Fitting a nanobody to a TrkA family potassium uptake protein

A surface that sets greasy side chains beside charged ones poses a double problem: a binder must cover the first while compensating the second for any water it displaces. This site, on a TrkA family potassium uptake protein from Spirochaetota, combines valine-rich strands, an acidic loop and a helix bearing a lysine. All structures and binding effects described here are computed, so however reasonable they look, they remain predictions.

Target sequence: METNKNFAVIGLGEFGSRICEVLVDGGASVVAFDHDIQAVERIKKIVPAAMLVETTNEEALLKAPLDDVEVAIVAIGNNIEASVLTTTLLKQRDIPYVLARAVSPLHATVLRRVGANEVLNIEISAATRIARRLISPDVMDSITVTKDFSIREIIVPKFFIGKTVGTLALKEKFNITLIALVRMDLDIDSVGNPVKQEAMHYPEDDFELREGDKLFLIGSNIKLEEFRNM

Starting nanobody: QVQLVESGGGLVQAGGSLRLSCAASGLTFSNYALGWFRQAPGKEREFVAAISRRGRTHYADSVKGRFTISRDNSKNTQYLQMNSLKPEDTAVYYCAAGRFPGFEDESFVDYWGQGTQVTVSS

Predicted complex (target, then binder):
Amino acid sequence: METNKNFAVIGLGEFGSRICEVLVDGGASVVAFDHDIQAVERIKKIVPAAMLVETTNEEALLKAPLDDVEVAIVAIGNNIEASVLTTTLLKQRDIPYVLARAVSPLHATVLRRVGANEVLNIEISAATRIARRLISPDVMDSITVTKDFSIREIIVPKFFIGKTVGTLALKEKFNITLIALVRMDLDIDSVGNPVKQEAMHYPEDDFELREGDKLFLIGSNIKLEEFRNM
Amino acid sequence: QVQLVESGGGLVQAGGSLRLSCAASGLTFSNYALGWFRQAPGKEREFVAAISRRGRTHYADSVKGRFTISRDNSKNTQYLQMNSLKPEDTAVYYCAAGRFPGFEDESFVDYWGQGTQVTVSS
């Protein structure tokens, strides 16, 4: 508790308020700022160090109690001017790490140009993930490792149902590594009734693939897509 | 249990000096911004001075140039050196600690001391 990091959160809409909640739950020290008095009063229930500040006012931001802040989060939503100005002024205060929310690719580019150390475009990231899932319903989720490599959760392709992991030759043919497999197994609840529950498997080569199995795979995006389309 | 305990208060003639100390138990001062407030009889408590974790100081206009706040993290103690005291400095002085030094707003204070009386006679 007493050795936690100091964070500043600027902008207390839904995103900024949730950041405050999670940081406080993790034992971090947080100071919070918004130009809207109702947002400030609401967050004071969890962040007592909350202050009404017009972040586009350079003098007000420079006077703000940011001396002990190690990480600042610019969580301002749709006001791009306020977002960029706030990020600039925080870097002028020599805050070591500034993370900024972007609402478009151009906004993200500008934030990096003015000194943001990390830029998050949550709307684009979420939209991309949702659209990819809808186009490819057998791909449940994806984690980017590099621009060309991912970890993906894929429902086993129909072609592979009934084959064993070893006969797939995932490494040899696709340069894909199977991390784990999730299967709906029959189990018994506390009153003796049958129930289906997900079970994690780390299969050997002789493990038979069944319809509905979920494969956790790591490999290149191209090879993962080739595997999925079989 | 957190306790902040002030010492060094008392009676002093105008123009004199006092040094207040505040020691903490149950709290590691190096993780906190520190400060002092005062409350004169019949008046609202007011901000006097603050010092950030990194040593940057802030003072109320009424005490600038006369008071100096300092901290000694190795002794878990902070100090308020009060010089050129005036009768209007007569008040109960409170030690304060908070995560950030924005003590002009008392919402930034997490812990309060019980106070020590300073009386400046004319």
């Amino acid at each position: 508790m007493e050795t936690n990091k100091n964070f500043a959160v600027i902008g207390l809409g839904e995103f900024g308020s949730r950041i405050c909640e999670v940081l406080v739950d993790g034992g971090a020290s947080v100071v919070a700022f918004d130009h809207d008095i109702q947002a400030v009063e609401r967050i004071k229930k969890i962040v007592p160090a909350a202050m009404l500040v017009e972040t586009t006012n350079e003098e007000a931001l420079l006077k703000a109690p940011l001396d002990d802040v190690e990480v600042a989060i610019v969580a301002i939503g749709n006001n791009i001017e306020a977002s960029v100005l706030t990020t600039t002024l925080l870097k002028q205060r020599d805050i070591p790490y500034v993370l900024a929310r972007a609402v478009s690719p151009l906004h993200a580019t500008v934030l990096r140009r003015v000194g943001a150390n990390e830029v998050l475009n949550i709307e684009i990231s979420a939209a991309t993930r949702i659209a990819r899932r809808l186009i490819s319903p057998d791909v449940m989720d994806s984690i980017t490792v590099t621009k060309d490599f991912s970890i993906r959760e894929i429902i086993v392709p129909k072609f592979f149902i009934g084959k064993t992991v070893g006969t797939l030759a995932l490494k040899e043919k696709f340069n894909i590594t199977l991390i784990a497999l999730v299967r709906m197994d029959l189990d018994i609840d506390s009153v003796g009734n049958p129930v289906k529950q997900e079970a994690m498997h780390y299969p050997e080569d002789d493990f038979e693939l069944r319809e509905g199995d979920k494969l956790f795979l790591i490999g290149s995006n191209i090879k993962l897509e080739e595997f999925r389309n079989m | 249990q957190v306790q902040l305990v002030e010492s060094g208060g008392g009676l002093v003639q105008a123009g004199g000096s006092l040094r207040l100390s505040c020691a903490a138990s149950g709290l590691t001062f190096s993780n906190y911004a520190l400060g002092w407030f005062r409350q004169a009889p019949g008046k609202e408590r007011e901000f006097v001075a603050a010092i950030s974790r990194r040593g940057r100081t802030h003072y109320a206009d009424s005490v600038k140039g006369r008071f100096t706040i300092s901290r000694d993290n190795s002794k878990n103690t902070q100090y308020l050196q009060m010089n050129s005291l005036k009768p209007e400095d007569t008040a109960v002085y409170y030690c304060a600690a908070g995560r950030f030094p924005g003590f002009e707003d008392e919402s930034f204070v997490d812990y309060w001391g019980q106070g020590t009386q300073v009386t400046v006679s004319s």

Numbering is sequential along each chain, without an antibody scheme. Initially, the binder's CDR1 touches target E2, CDR2 meets target D67 and D68, and CDR3 lays F100 and F108 against the strands. Each step makes substitutions in the reference, the best binder so far.

Step 1 changes F to L at position 100 and is predicted to be severely damaging. Binder F100 rests against target N6, S29, V30, V31 and V69, whereas the leucine variant cannot be reliably placed on the target. The smaller, branched side chain probably cannot cover this patch as a flat ring does. F100 stays.

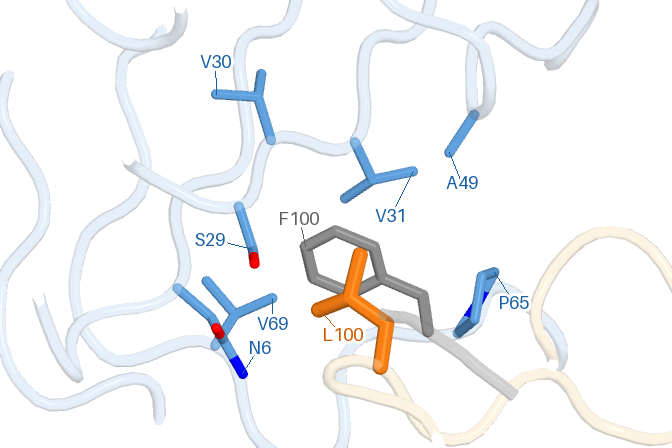
F to L at position 100, with the old side chain gray, the new one orange and target residues, including N6, V31 and V69, blue. In every panel, a dashed line is a polar contact in that particular model; the text follows the consensus of the predictions, so the two can differ.

Step 2, R to K at position 54, is predicted to improve binding. Lysine keeps arginine's hydrogen bond to the backbone of target D67, and its own backbone gains one to target D68. The charge is unchanged, so the slimmer tip may let CDR2 settle better against the acidic loop. This variant becomes the reference.

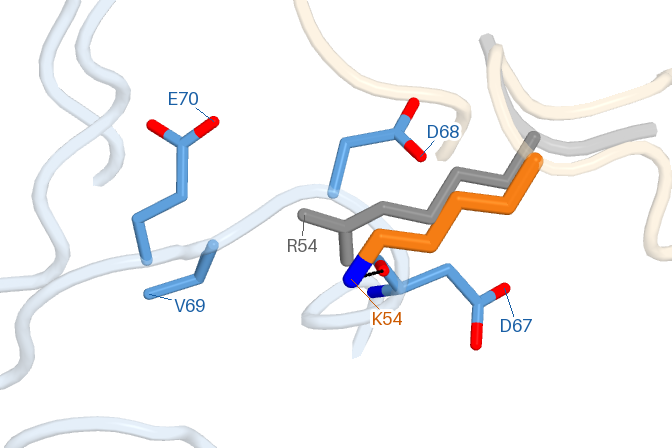
R to K at position 54, beside target D67, D68, V69 and E70.

Step 3, N to G at position 31, gives a poorer predicted binder. Although binder N31 touched target E2 at the start, it has no lasting contact in the reference, and neither does glycine. The contacts leave the loss unexplained, and N31 is kept.

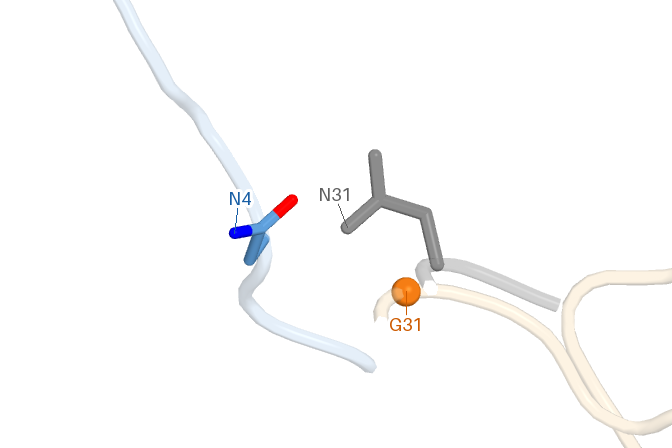
N to G at position 31, with target N4.

Step 4 pairs R to N at position 56 with R to K at position 99, and the predicted effect is positive. Binder N56 still lies against target D67, with a hydrogen bond replacing arginine's salt bridge. Binder K99 stays against target S29, gives up arginine's packing and salt bridge with target E2, and gains a hydrogen bond from its backbone to target N6. Well-placed hydrogen bonds may outweigh exposed ion pairs here, but neither substitution can be credited alone. Both enter the reference.

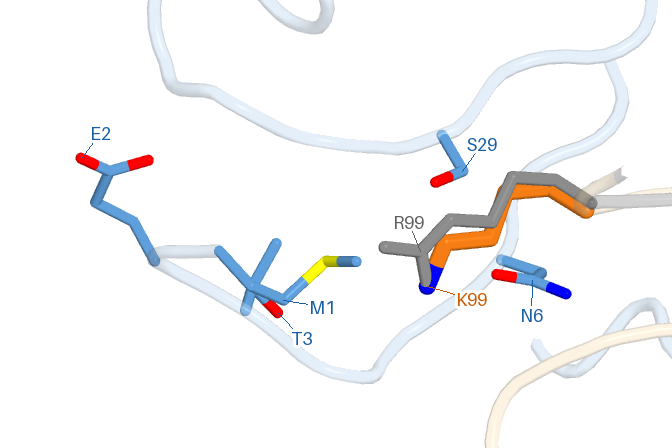
R to K at position 99, near target E2, N6 and S29.

In step 5, P to E at position 101, the variant is predicted to bind more tightly. Proline touched only target P65. Glutamate touches target P65 and D67 and hydrogen-bonds to the backbone of target L66 and D67. A carboxylate is a good partner for backbone NH groups, which apparently repays the cost of approaching the like charges of target D67 and D68. E101 is carried forward.

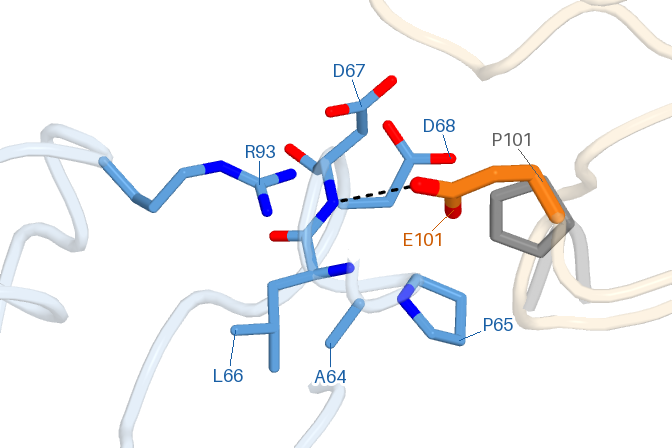
P to E at position 101, alongside target P65, L66, D67 and D68.

Step 6 tries N to G at position 31 in the updated reference, and predicted binding is essentially unchanged. Neither residue holds a contact with the target, although binder R53 gains a hydrogen bond to the backbone of target D68. Comparison with step 3 suggests that a substitution's cost can depend on the surrounding sequence. The reference retains N31.

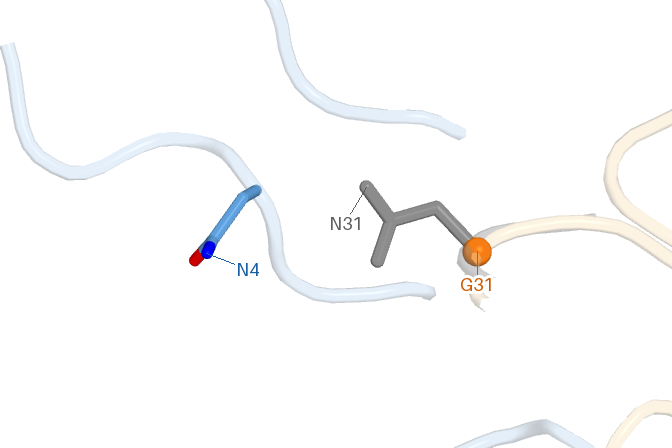
N to G at position 31, shown with target N4.

Step 7 combines K to N at position 54 with D to S at position 105 and is predicted to impair binding greatly. Binder N54 keeps the hydrogen bond to the backbone of target D67, but loses the packing there and the bond to target D68. Binder S105 has nothing to replace aspartate's salt bridge with target K44. Hydrogen bonds from binder K99 to target N6 and binder S107 to target K44 also disappear. This step cannot apportion the blame, and both substitutions are dropped.

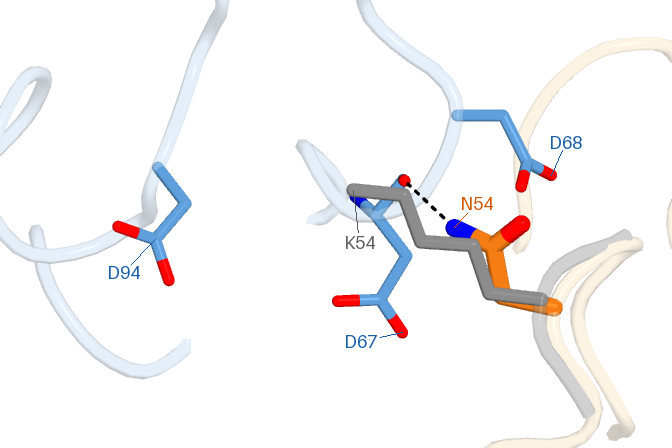
K to N at position 54, with target D67, D68 and D94.

Step 8 makes F to G at position 100 and E to F at position 101, with a strongly negative predicted effect. No dependable bound arrangement emerges. The substitutions remove both the ring that covered the target strands and the carboxylate that held the loop backbone, and a ring one position along evidently does not compensate. The reference stands.

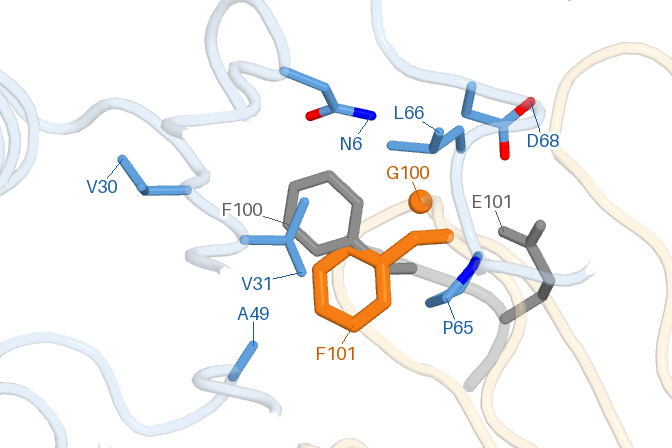
F to G at position 100 and E to F at position 101, near target N6, V31, P65 and D68.

Step 9, K to L at position 99 with F to D at position 100, yields a far poorer predicted binder. The old pair touched target N6 and S29, with F100 also covering the valines; the variant has no trustworthy placement. Burying aspartate among valines should be costly, though the leucine may contribute too. Neither is kept.

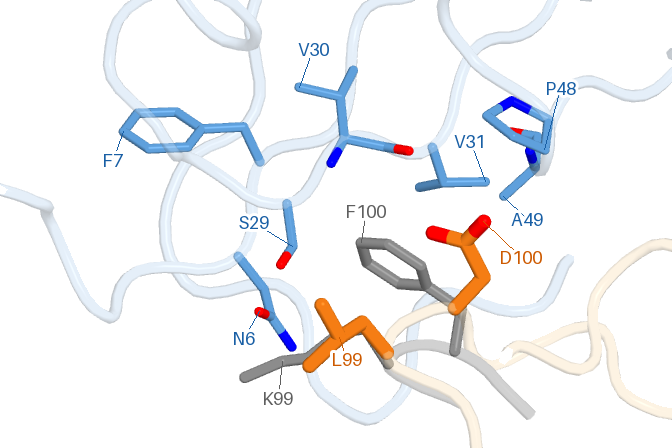
K to L at position 99 and F to D at position 100, overlaid on the reference pose near target N6, S29, V30 and V31.

Step 10 changes K to D at position 99 and is predicted to be highly damaging. Lysine lay along target N6 and S29, with its backbone bonded to that asparagine, while the variant's binding position is unresolved. A short, negative side chain may both lose this packing and suit a partly acidic site poorly. K99 remains.

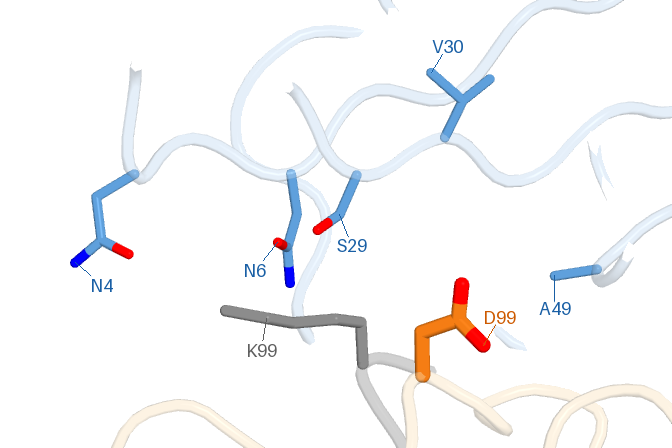
K to D at position 99, overlaid on the reference pose near target N4, N6 and S29.

With step 11, F to Y at position 100, the nanobody is predicted to bind much more weakly. Tyrosine keeps phenylalanine's packing partners and adds hydrogen bonds to the backbone of target F7, S29, V30 and V31, while binder S107 loses its bond to target K44. These contacts hardly explain so large a loss. Perhaps the hydroxyl crowds the patch or sheds its water at too high a price. F100 is retained.

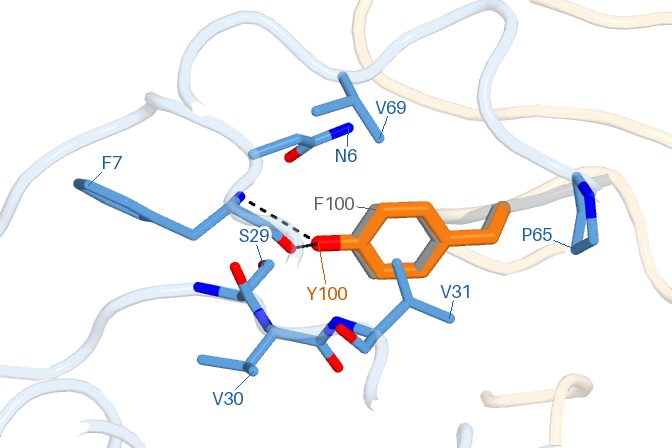
F to Y at position 100, among target F7, S29, V30 and V31.

Step 12, K to N at position 54 alone, is predicted to impair binding sharply. Asparagine preserves the hydrogen bonds to target D67 and D68 but no longer presses against the former. Binder R53 gains a salt bridge with target D68, while binder K99 loses its bond to target N6. Lysine's length and charge probably both suit this acidic loop, and it stays. This substitution could account for step 7, leaving the effect of serine at binder position 105 unknown.

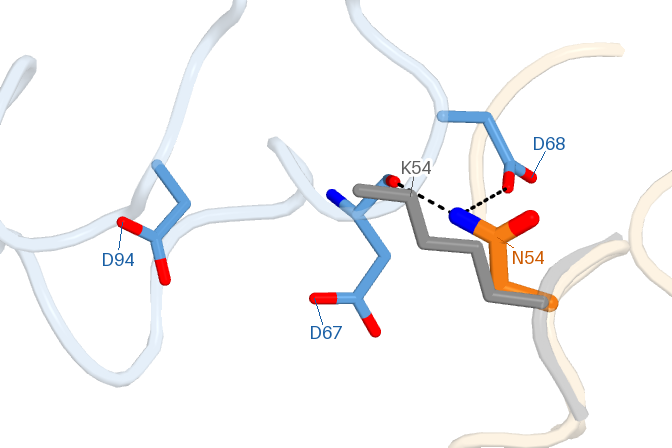
K to N at position 54, near target D67, D68 and D94.

For step 13, K to T at position 99, the predicted effect is strongly negative. Threonine still touches target S29 but loses both the packing and the backbone hydrogen bond at target N6, and binder S107 releases target K44. A short, beta-branched residue may shift the CDR3 backbone. The reference keeps lysine.

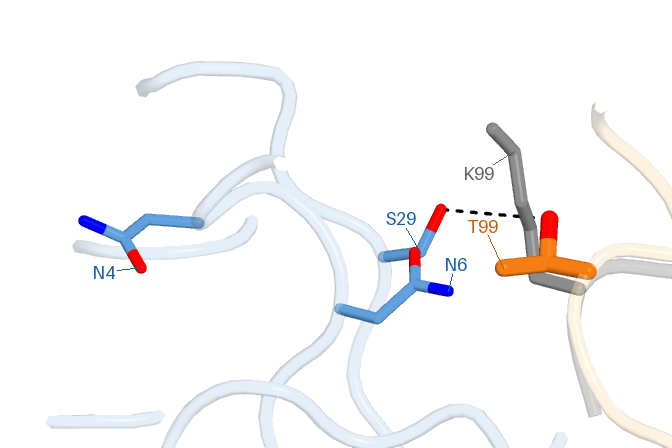
K to T at position 99, with target N4, N6 and S29.

Step 14, E to W at position 101, produces a much poorer predicted binder. Tryptophan still leans on target P65 and D67, but the hydrogen bonds to that loop's backbone vanish, as does the bond from binder S107 to target K44. As with proline, packing alone seems worth less than glutamate's hydrogen bonds, even without the charge repulsion. E101 stays.

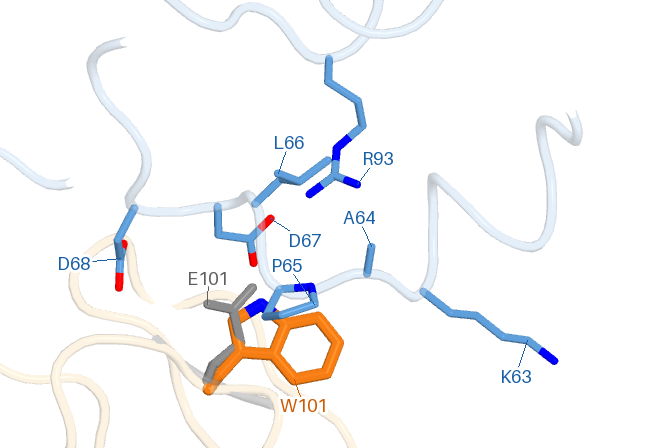
E to W at position 101, beside target P65, L66, D67 and D68.

The best design is therefore the one from step 5, a far better predicted binder than the start, with a confidently modelled interface. It carries R to K at positions 54 and 99, R to N at position 56 and P to E at position 101.

Final nanobody: QVQLVESGGGLVQAGGSLRLSCAASGLTFSNYALGWFRQAPGKEREFVAAISRKGNTHYADSVKGRFTISRDNSKNTQYLQMNSLKPEDTAVYYCAAGKFEGFEDESFVDYWGQGTQVTVSS

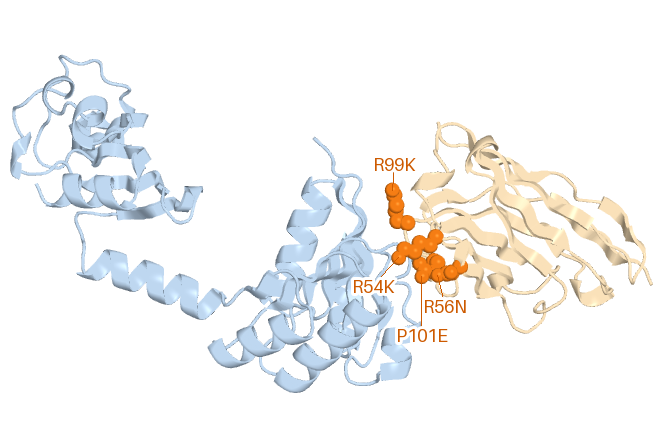
The whole final complex, with the target pale blue, the binder pale orange and side chains that differ from the start as orange spheres.

Against this target, the predictions favor phenylalanine at binder position 100, covering target V30, V31 and V69. They favor flanking it with lysine at 99, against target N6 and S29, and glutamate at 101, bonded to the backbone of target L66 and D67. In CDR2 they favor lysine at 54, engaging target D67 and D68, and accommodate asparagine at 56. Binder S52 and R53 also hold the acidic loop, binder F108 adds hydrophobic cover, and binder D105 and S107 meet target K44, though none of these is tested alone.

The predictions argue against a smaller or hydroxyl-bearing side chain at binder position 100, short replacements for either lysine, and proline or a bulky aromatic at 101. Extra hydrogen bonds or salt bridges do not by themselves make a better predicted binder.